# Designing a minibinder for a Burkholderia Fis family regulator

The target is a Fis family transcriptional regulator from Burkholderia.

Target sequence: MPMSNARVQALSLEGHIALSVLRSGHGDALQIGRLSQIVYLAYFMRDVTAAGSDLEQFRTAESIVEYCVCRALGGGQWELREEDYAAIERILLLYDAQLAAAPAYRFVDAWQQFQRVIVKNLSTPIEGSRIEEATVGIEALSSLIP

Starting binder: MSEEEFKKIFGDYSEEAIKAKNKEIQEIIELLKKSKDPDLVQEVSKIALRILMQPDIEDRIDALKILKEYVKIKVEEEKK

Computed backbone of the complex, before any changes:
């Protein structure tokens, strides 16, 4: 059973708004967090459409958002390089198609798996990922401070 | 997924919560400026990426506070 049109539209809109805010020069960590969520959700739903079979689009998008965080934490702006917007927009269009085609349980499963993975795993879920695994996960982070 | 959960994931955050998130991030940035270890920024960025993807903004803020304490410890360890 597919998601309601209202939910599909809300989910799709969140990604496109986030990218628009970044392009306007008014972005912050919130937009990058949203776009990064979408990269991983689209990855977990990659079998929903034929376009999701191209794993390189996810590896590229993941690298882009990770680099953005690294640059911002190094004192730079919360922005994408001009050449990177097309790659992220490709993911948003894939996500739009997935949300329109997927039965609701596929989105719920992707969401639950995504939440589990980002909290527990040191490596990213994306096959052949270009980013190195984290040294510590969120769940273990508190054990490192007194 | 309940409607309440859906709204939390994709609803508007309060202005206060957004300010709190931005404050924690800015403090982490200021701490990282004190570090001489170029690898620390990269390490922290991988952790921060995961934190920024958490759907509940209060969980996000709490995790950023913990990350901030971790960075403080790493910077202090550099001073020997």
């Amino acid at each position: 059973m597919p998601m309601s049109n209202a939910r599909v539209q809300a989910l799709s809109l969140e990604g496109h708004i986030a990218l628009s805010v970044l392009r306007s020069g008014h972005g912050d960590a919130l937009q990058i967090g949203r776009l990064s969520q979408i990269v991983y959700l689209a990855y977990f739903m990659r079998d929903v459409t034929a376009a999701g079979s191209d794993l390189e689009q996810f590896r590229t998008a993941e690298s882009i958002v990770e680099y953005c965080v690294c640059r911002a934490l190094g004192g730079g702006q919360w922005e994408l390089r001009e050449e990177d917007y097309a790659a992220i927009e490709r993911i948003l269009l894939l996500y739009d198609a997935q949300l329109a085609a997927a039965p609701a349980y596929r989105f719920v499963d992707a969401w639950q798996q995504f939440q589990r993975v980002i909290v527990k795993n040191l490596s990213t879920p994306i096959e052949g990922s270009r980013i190195e695994e984290a040294t510590v996960g969120i769940e273990a982070l508190s054990s490192l401070i007194p | 997924m309940s409607e309440e959960e859906f709204k939390k994931i994709f609803g508007d955050y309060s202005e206060e919560a957004i300010k709190a998130k931005n404050k924690e991030i800015q403090e982490i940035i200021e701490l990282l400026k004190k570090s001489k270890d170029p690898d620390l920024v990269q390490e922290v960025s991988k952790i921060a990426l995961r934190i920024l993807m958490q759907p509940d903004i209060e969980d996000r803020i709490d995790a950023l506070k913990i990350l901030k304490e971790y960075v403080k410890i790493k910077v202090e360890e550099e001073k020997k």

Every structure here is predicted, and every verdict on binding is computed from those structures rather than measured.

## L32T/I51L

Problem: Binder Leu32, in helix 2, rests on target Leu73, and binder Ile51, in helix 3, on target Ile138. Gain, loss or no change from L32T/I51L?

Solution: A predicted loss. Thr32 hydrogen-bonds to the backbone of target Leu73, while Leu51 only grazes target Leu122. Among other shifts, binder Lys46 loses its salt bridge to target Glu132. Poorer nonpolar packing may be responsible, through either swap. The starting binder remains the working design.

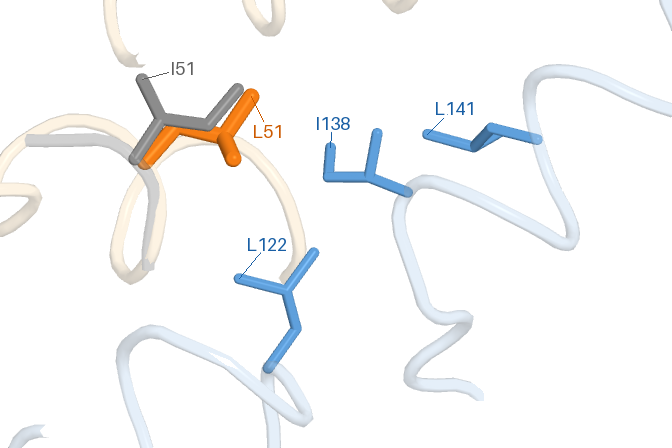
I51L beside target Leu122, Ile138 and Leu141, with the old side chain gray, the new one orange and target residues blue. Dashes in these pictures mark polar contacts in a single prediction; some don't hold up in repeat predictions, and the text doesn't count them.

## I29W

Problem: Binder Ile29, in helix 2, also lies against target Leu73. Would I29W be a step backward?

Solution: Yes, predicted binding worsens sharply. The candidate has no reliable placement on the target, so its contacts are unknown. Tryptophan's double ring may be too bulky here. Ile29 stays.

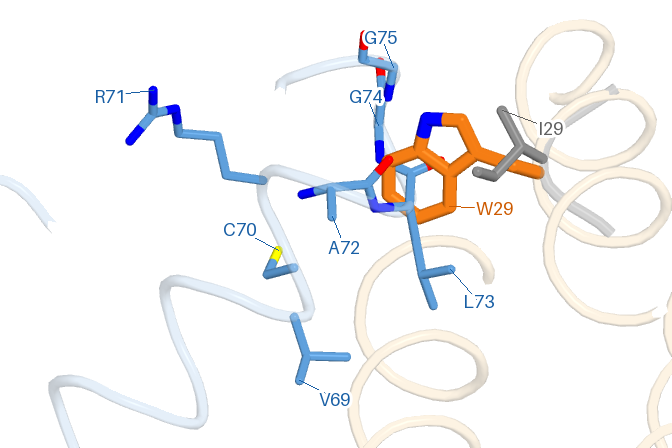
I29W superimposed on the working design's pose, near target Val69, Cys70 and Leu73.

## I29L/L52Q

Problem: Binder Ile29 meets target Leu73, while Leu52, in binder helix 3, meets target Ala29 and Trp78. Does I29L/L52Q reduce predicted affinity?

Solution: Yes, it seems to fall steeply, and no dependable bound arrangement emerges. Glutamine may put a polar amide on a greasy patch, or position 29 may need isoleucine's particular branching. This candidate cannot separate the two, and neither swap is kept.

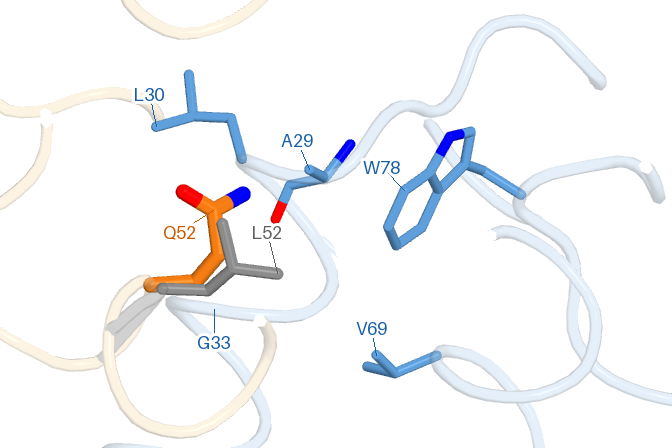
L52Q superimposed on the working design's pose, near target Ala29 and Trp78.

## I9L

Problem: Binder Ile9, in helix 1, touches target Trp111 and makes a backbone hydrogen bond to target Arg34. Gain, loss or no change from I9L?

Solution: Essentially no predicted change. Leu9 keeps both interactions and adds target Leu11 and Phe107. Either isomer apparently suits this nonpolar surface, and the backbone bond needs no particular side chain. Ile9 stays.

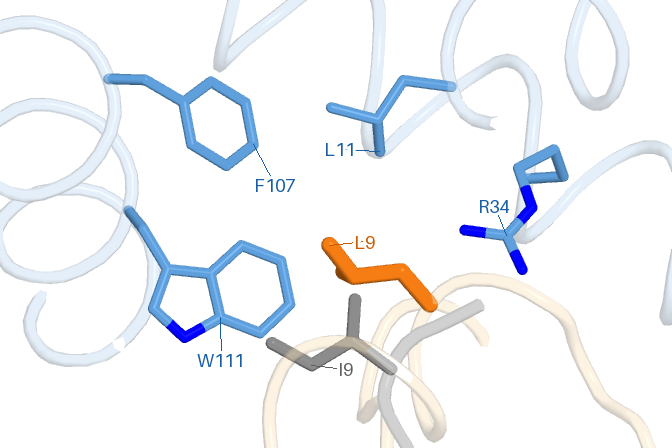
I9L among target Leu11, Arg34, Phe107 and Trp111.

## F6L

Problem: Binder Phe6, in helix 1, lies against target Arg7 and Leu11. Would F6L set this binder back?

Solution: Yes, modelled binding is far worse. Leu6 contacts target Met3 and Val108 instead, and binder Arg50 loses its hold on target Asn121, Leu122 and Ser123. An aromatic ring can lie favorably against arginine, so losing that partnership may let the binder shift. Phe6 stays.

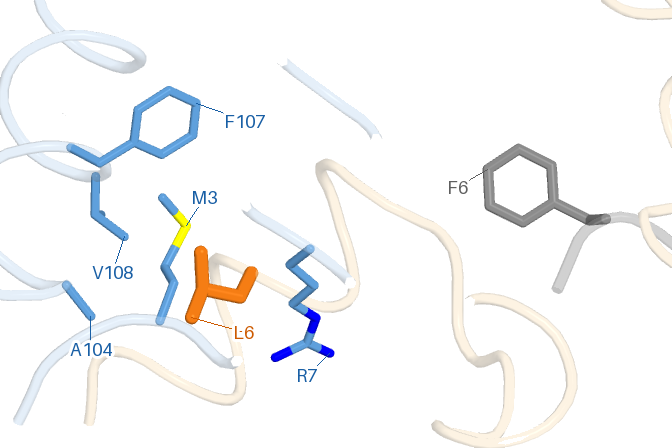
F6L with the earlier binder superimposed on the new pose, near target Met3, Arg7 and Val108.

## K21M

Problem: Binder Lys21, in helix 2, forms a salt bridge with target Asp28 and touches target Leu30. Does K21M reduce predicted affinity?

Solution: No, it seems to increase. Met21 gives up the salt bridge and settles against target Ala29 and Leu30. Exposed charge pairs often contribute little because water competes for them, so a flexible nonpolar chain may be worth more here. K21M enters the working design.

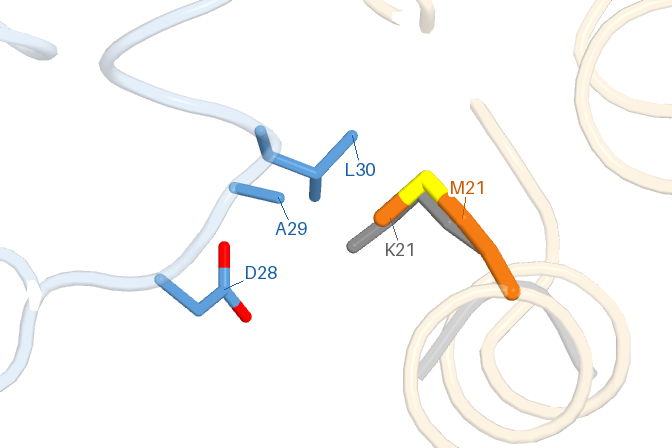
K21M beside target Asp28, Ala29 and Leu30.

## Y70F

Problem: In the working design, Tyr70 of helix 4 touches target Leu144. Gain, loss or no change from Y70F?

Solution: No real change is predicted. Phe70 touches target Leu141 and Leu144, while binder Ile73 loses target Ile145. The hydroxyl appears dispensable against these leucines, which cannot hydrogen-bond through their side chains. Tyr70 stays.

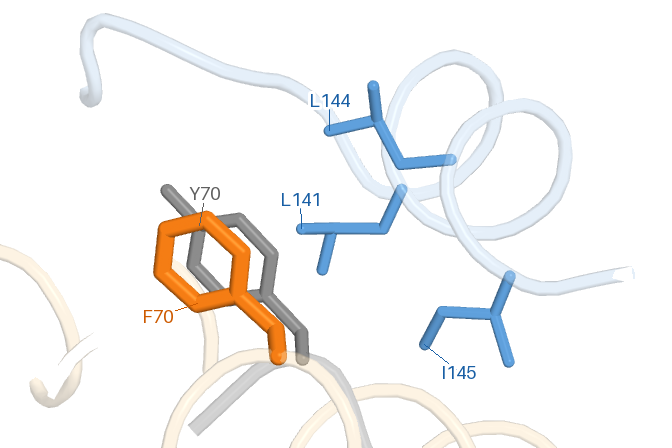
Y70F beside target Leu141, Leu144 and Ile145.

## F10N/V41S

Problem: Binder Phe10, in helix 1, covers target Ala10, Leu11 and Glu14, with a backbone hydrogen bond to target Arg34. Binder Val41, in helix 3, touches target Leu73. Would F10N/V41S be a step backward?

Solution: No, the prediction is more like standing still. Asn10 retains only the backbone bond, and Ser41 makes no lasting contact. Neither original side chain seems essential, although a new backbone bond from binder Met1 to target Arg7 may compensate. The working design is unchanged.

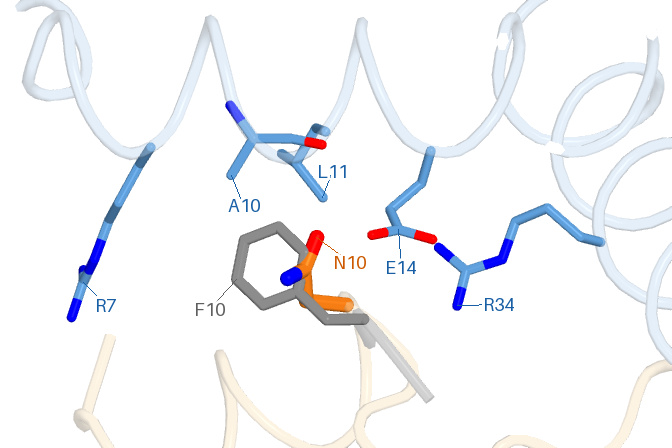
F10N near target Ala10, Leu11, Glu14 and Arg34.

## E69D

Problem: Binder Glu69, in helix 4, leans on target Ile145. Does E69D reduce computed affinity?

Solution: No, it seems steady. Asp69 carries the same charge and still reaches target Ile145, suggesting that the extra length matters little. Glu69 stays.

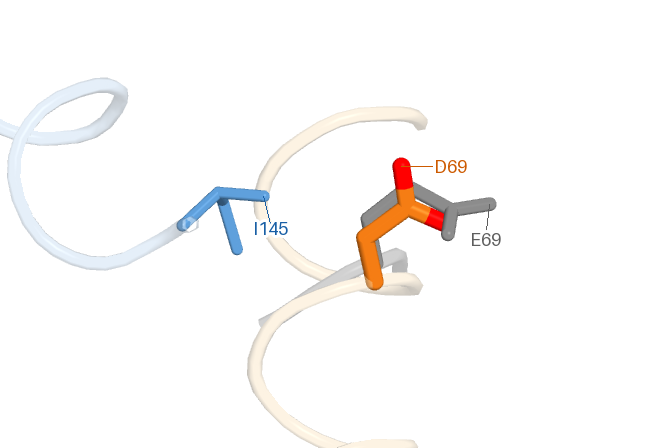
E69D beside target Ile145.

## F6E

Problem: Binder Phe6 still rests on target Arg7 and Leu11. Gain, loss or no change from F6E?

Solution: No appreciable change in predicted binding. Glu6 forms a salt bridge with target Arg7, while binder Glu3 loses its own, and binder Glu5 gains a hydrogen bond to target Trp111. Why might glutamate be tolerated where leucine is not? Perhaps engaging that arginine is what counts, whether by ring or by charge. Phe6 stays.

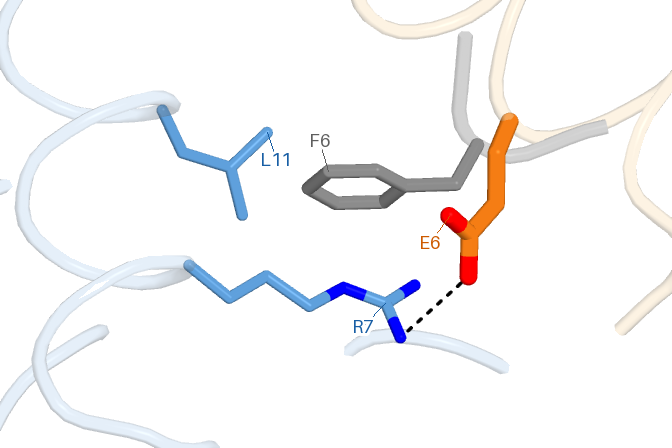
F6E beside target Arg7 and Leu11.

## R50K/L52I

Problem: Binder Arg50, in helix 3, hydrogen-bonds to the backbones of target Val117 and Leu122 and touches target Ile138. Binder Leu52 sits on target Ala29 and Trp78. Would R50K/L52I be a step backward?

Solution: No, modelled binding stands about still. Lys50 bonds to the backbone of target Asn121 and keeps the Ile138 contact, while Ile52 meets target Ala29, Ile32 and Gly33. Each swap preserves its chemical character, which probably allows comparable contacts. Neither is adopted.

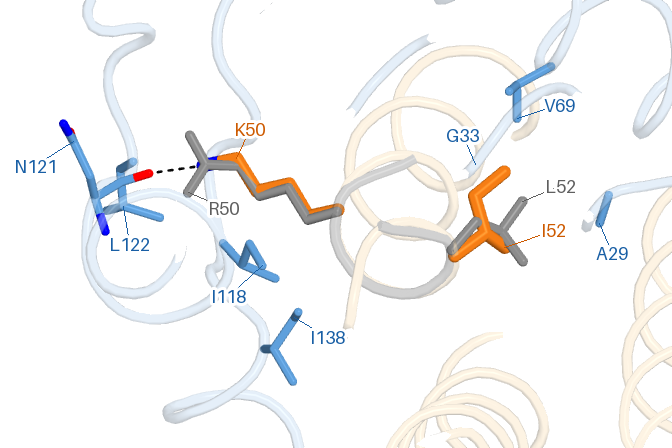
R50K/L52I with target Ala29, Gly33, Asn121, Leu122 and Ile138.

## E3K

Problem: Binder Glu3, in helix 1, forms a salt bridge with target Arg7. Does the charge reversal E3K reduce predicted affinity?

Solution: No, it seems to hold. Lys3 has no persistent target partner, and binder Arg50 gains a bond to the backbone of target Ser123. The salt bridge is probably worth little, and lysine may simply turn toward water. Glu3 stays.

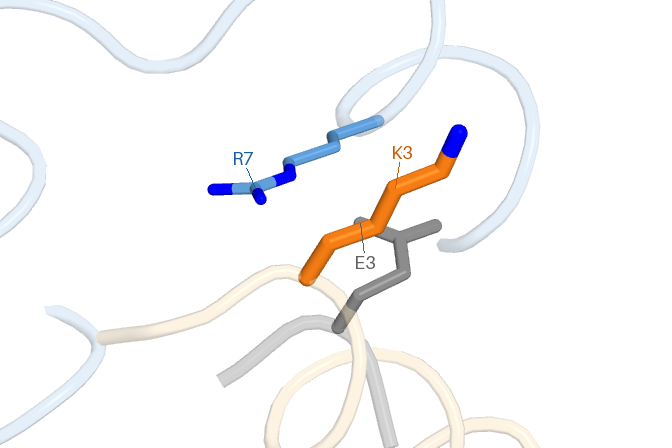
E3K near target Arg7.

## V44A/L52I

Problem: In binder helix 3, Val44 just brushes target Leu73, and Leu52 contacts target Ala29 and Trp78. Gain, loss or no change from V44A/L52I?

Solution: Little or no computed change. Ala44 still brushes target Leu73, and Ile52 again finds target Ala29, Ile32 and Gly33. Position 44 looks peripheral, while position 52 appears to accept another nonpolar shape. Neither swap is carried forward.

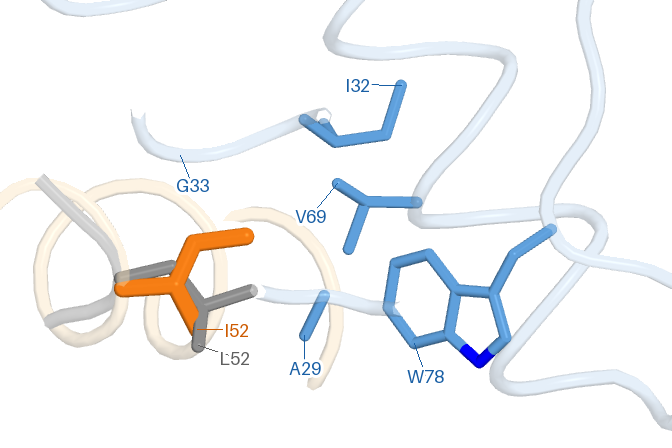
L52I among target Ala29, Ile32, Gly33 and Trp78.

## I29M/L52Q

Problem: Binder Ile29 contacts target Leu73, and binder Leu52 contacts target Ala29 and Trp78. Would I29M/L52Q set the binder back?

Solution: Yes, expected binding worsens greatly, with no trustworthy placement on the target. Both candidates carrying Gln52 fare badly while those with Ile52 hold level, which casts suspicion on polarity there. Yet both also replace Ile29, so the cause remains unresolved. The working design stands.

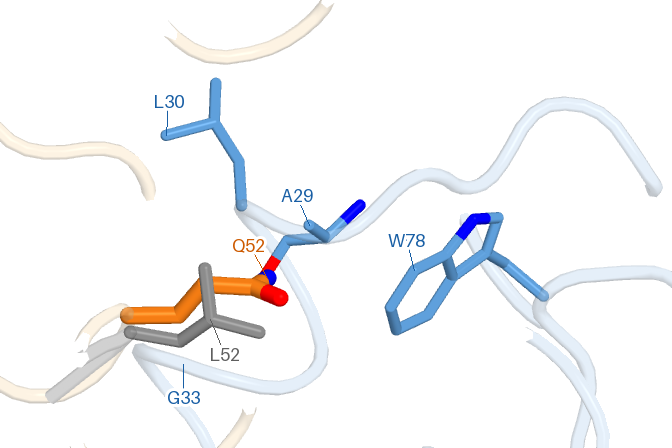
L52Q superimposed on the working design's pose, beside target Ala29, Leu30, Gly33 and Trp78.

## K46E/I66L

Problem: Binder Lys46, in helix 3, forms a salt bridge with target Glu132 and touches target Ala134. Binder Ile66, in helix 4, meets target Leu141, Ser142 and Ile145. Does K46E/I66L reduce predicted affinity?

Solution: Yes, it seems to decrease. Leu66 keeps the same partners, but Glu46 loses the salt bridge and sits near target Glu66. Repulsion between the two acids is a likely cause, though the swap is not tested alone. Both swaps are dropped.

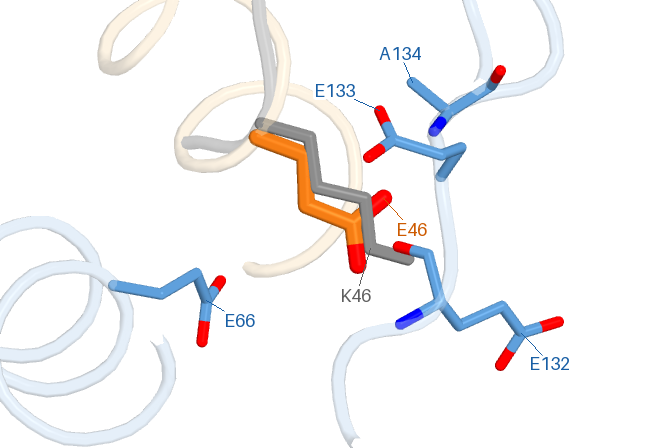
K46E near target Glu66, Glu132, Glu133 and Ala134.

## I18F/I25Y

Problem: In binder helix 2, Ile18 rests on target Leu30, and Ile25 skims target Ala29, Leu73 and Trp78. Gain, loss or no change from I18F/I25Y?

Solution: A large predicted loss. Phe18 still meets target Leu30, and Tyr25 lies against target Ala29 and Trp78, so the contacts do not explain the result. The larger rings might strain the fit of the helix. Both isoleucines stay.

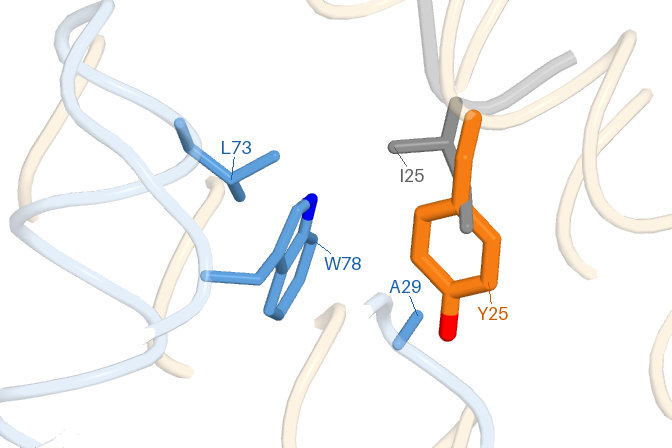
I25Y beside target Ala29, Leu73 and Trp78.

## F10L/R50I

Problem: Binder Phe10 covers target Ala10, Leu11 and Glu14. Binder Arg50 bonds to the backbones of target Val117 and Leu122 and touches target Ile138. Would F10L/R50I be a step backward?

Solution: No, a predicted step forward. Leu10 releases target Glu14 but keeps Ala10, Leu11 and the backbone bond to target Arg34. Ile50 trades hydrogen bonds for nonpolar contact with target Leu122, and binder Phe6 gains target Ala10. Isoleucine may avoid the cost of partly burying a charge, or leucine may seat helix 1 better; neither can be credited alone. Both enter the working design.

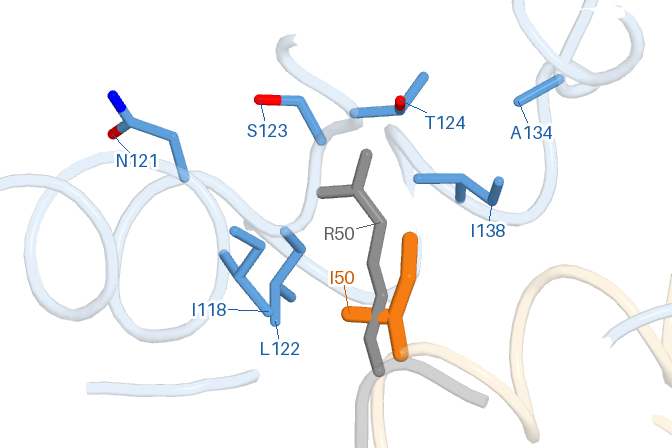
R50I among target Ile118, Asn121, Leu122 and Ile138.

## M1R/S45I

Problem: Met1, at the binder's N-terminus, touches target Phe107 and Val108, with a backbone hydrogen bond to target Arg7. Binder Ser45, in helix 3, hydrogen-bonds to target Glu66 and touches target Val69 and Cys70. Does M1R/S45I reduce predicted affinity?

Solution: Yes, it seems to drop sharply. Arg1 finds no stable partner, and Ile45 meets target Cys70 and Leu73 without the hydrogen bond. Binder Leu32 loses target Leu73, and binder Met53 no longer lies against target Gln37. A charge may be unwelcome on the first patch, or isoleucine may crowd the second. Neither swap is kept.

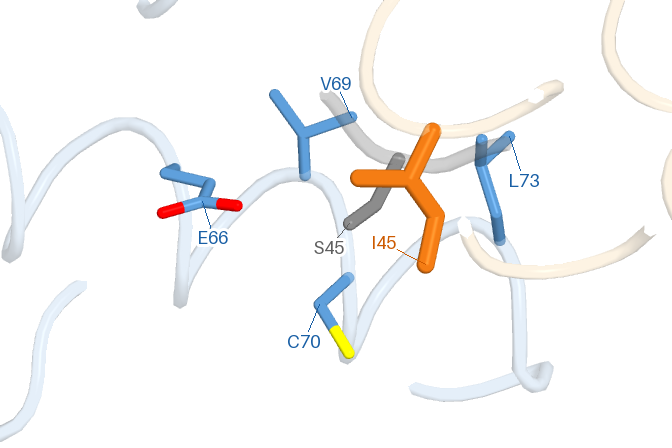
S45I beside target Glu66, Val69, Cys70 and Leu73.

## F10L/K21M/R50I

The best design overall carries F10L/K21M/R50I and is predicted to bind far better than the starting binder, with a confidently modelled interface.

Final sequence: MSEEEFKKILGDYSEEAIKAMNKEIQEIIELLKKSKDPDLVQEVSKIALIILMQPDIEDRIDALKILKEYVKIKVEEEKK

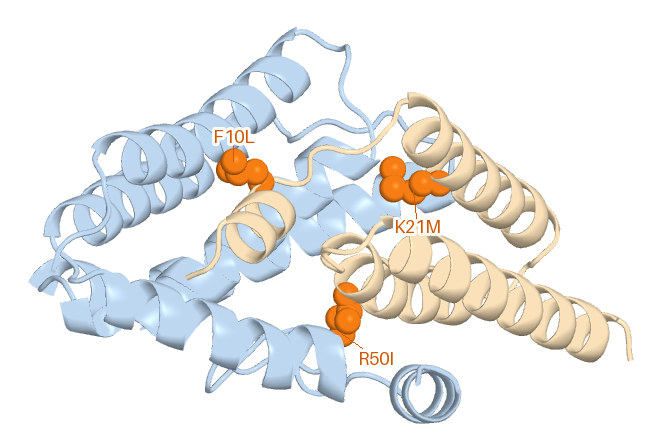
The whole complex, with the target pale blue, the binder pale orange and the F10L/K21M/R50I side chains as orange spheres.

## What this target wants from a binder

The predictions favor a largely nonpolar interface built from medium-sized side chains. Binder Met21 on target Leu30 is the one gain traceable to a single swap. Binder Leu10, on target Ala10 and Leu11, and binder Ile50, on target Leu122, are favored as a pair.

Helix 3 of the binder supplies much of the contact. Its Met53, never varied, nestles among target Ser36, Gln37, Tyr40, Phe114 and Ile118. Position 52 accepts leucine or isoleucine against target Ala29, while a small polar Ser45 and a positive Lys46 appear to suit the surroundings of target Glu66. Elsewhere on the binder, the predictions favor keeping Ile29 against target Leu73, Met1 against target Phe107 and Val108, and a residue at position 6 that engages target Arg7, either phenylalanine or glutamate. Binder positions 3, 9, 41, 44, 69 and 70 tolerate the swaps tried without evident benefit.

The clearest things to avoid in the binder are tryptophan at 29 and leucine at 6. With less certainty, because they come in pairs, the predictions also disfavor glutamine at 52 with leucine or methionine at 29, aromatic rings at 18 and 25, arginine at 1 with isoleucine at 45, threonine at 32 with leucine at 51, and a negative charge at 46.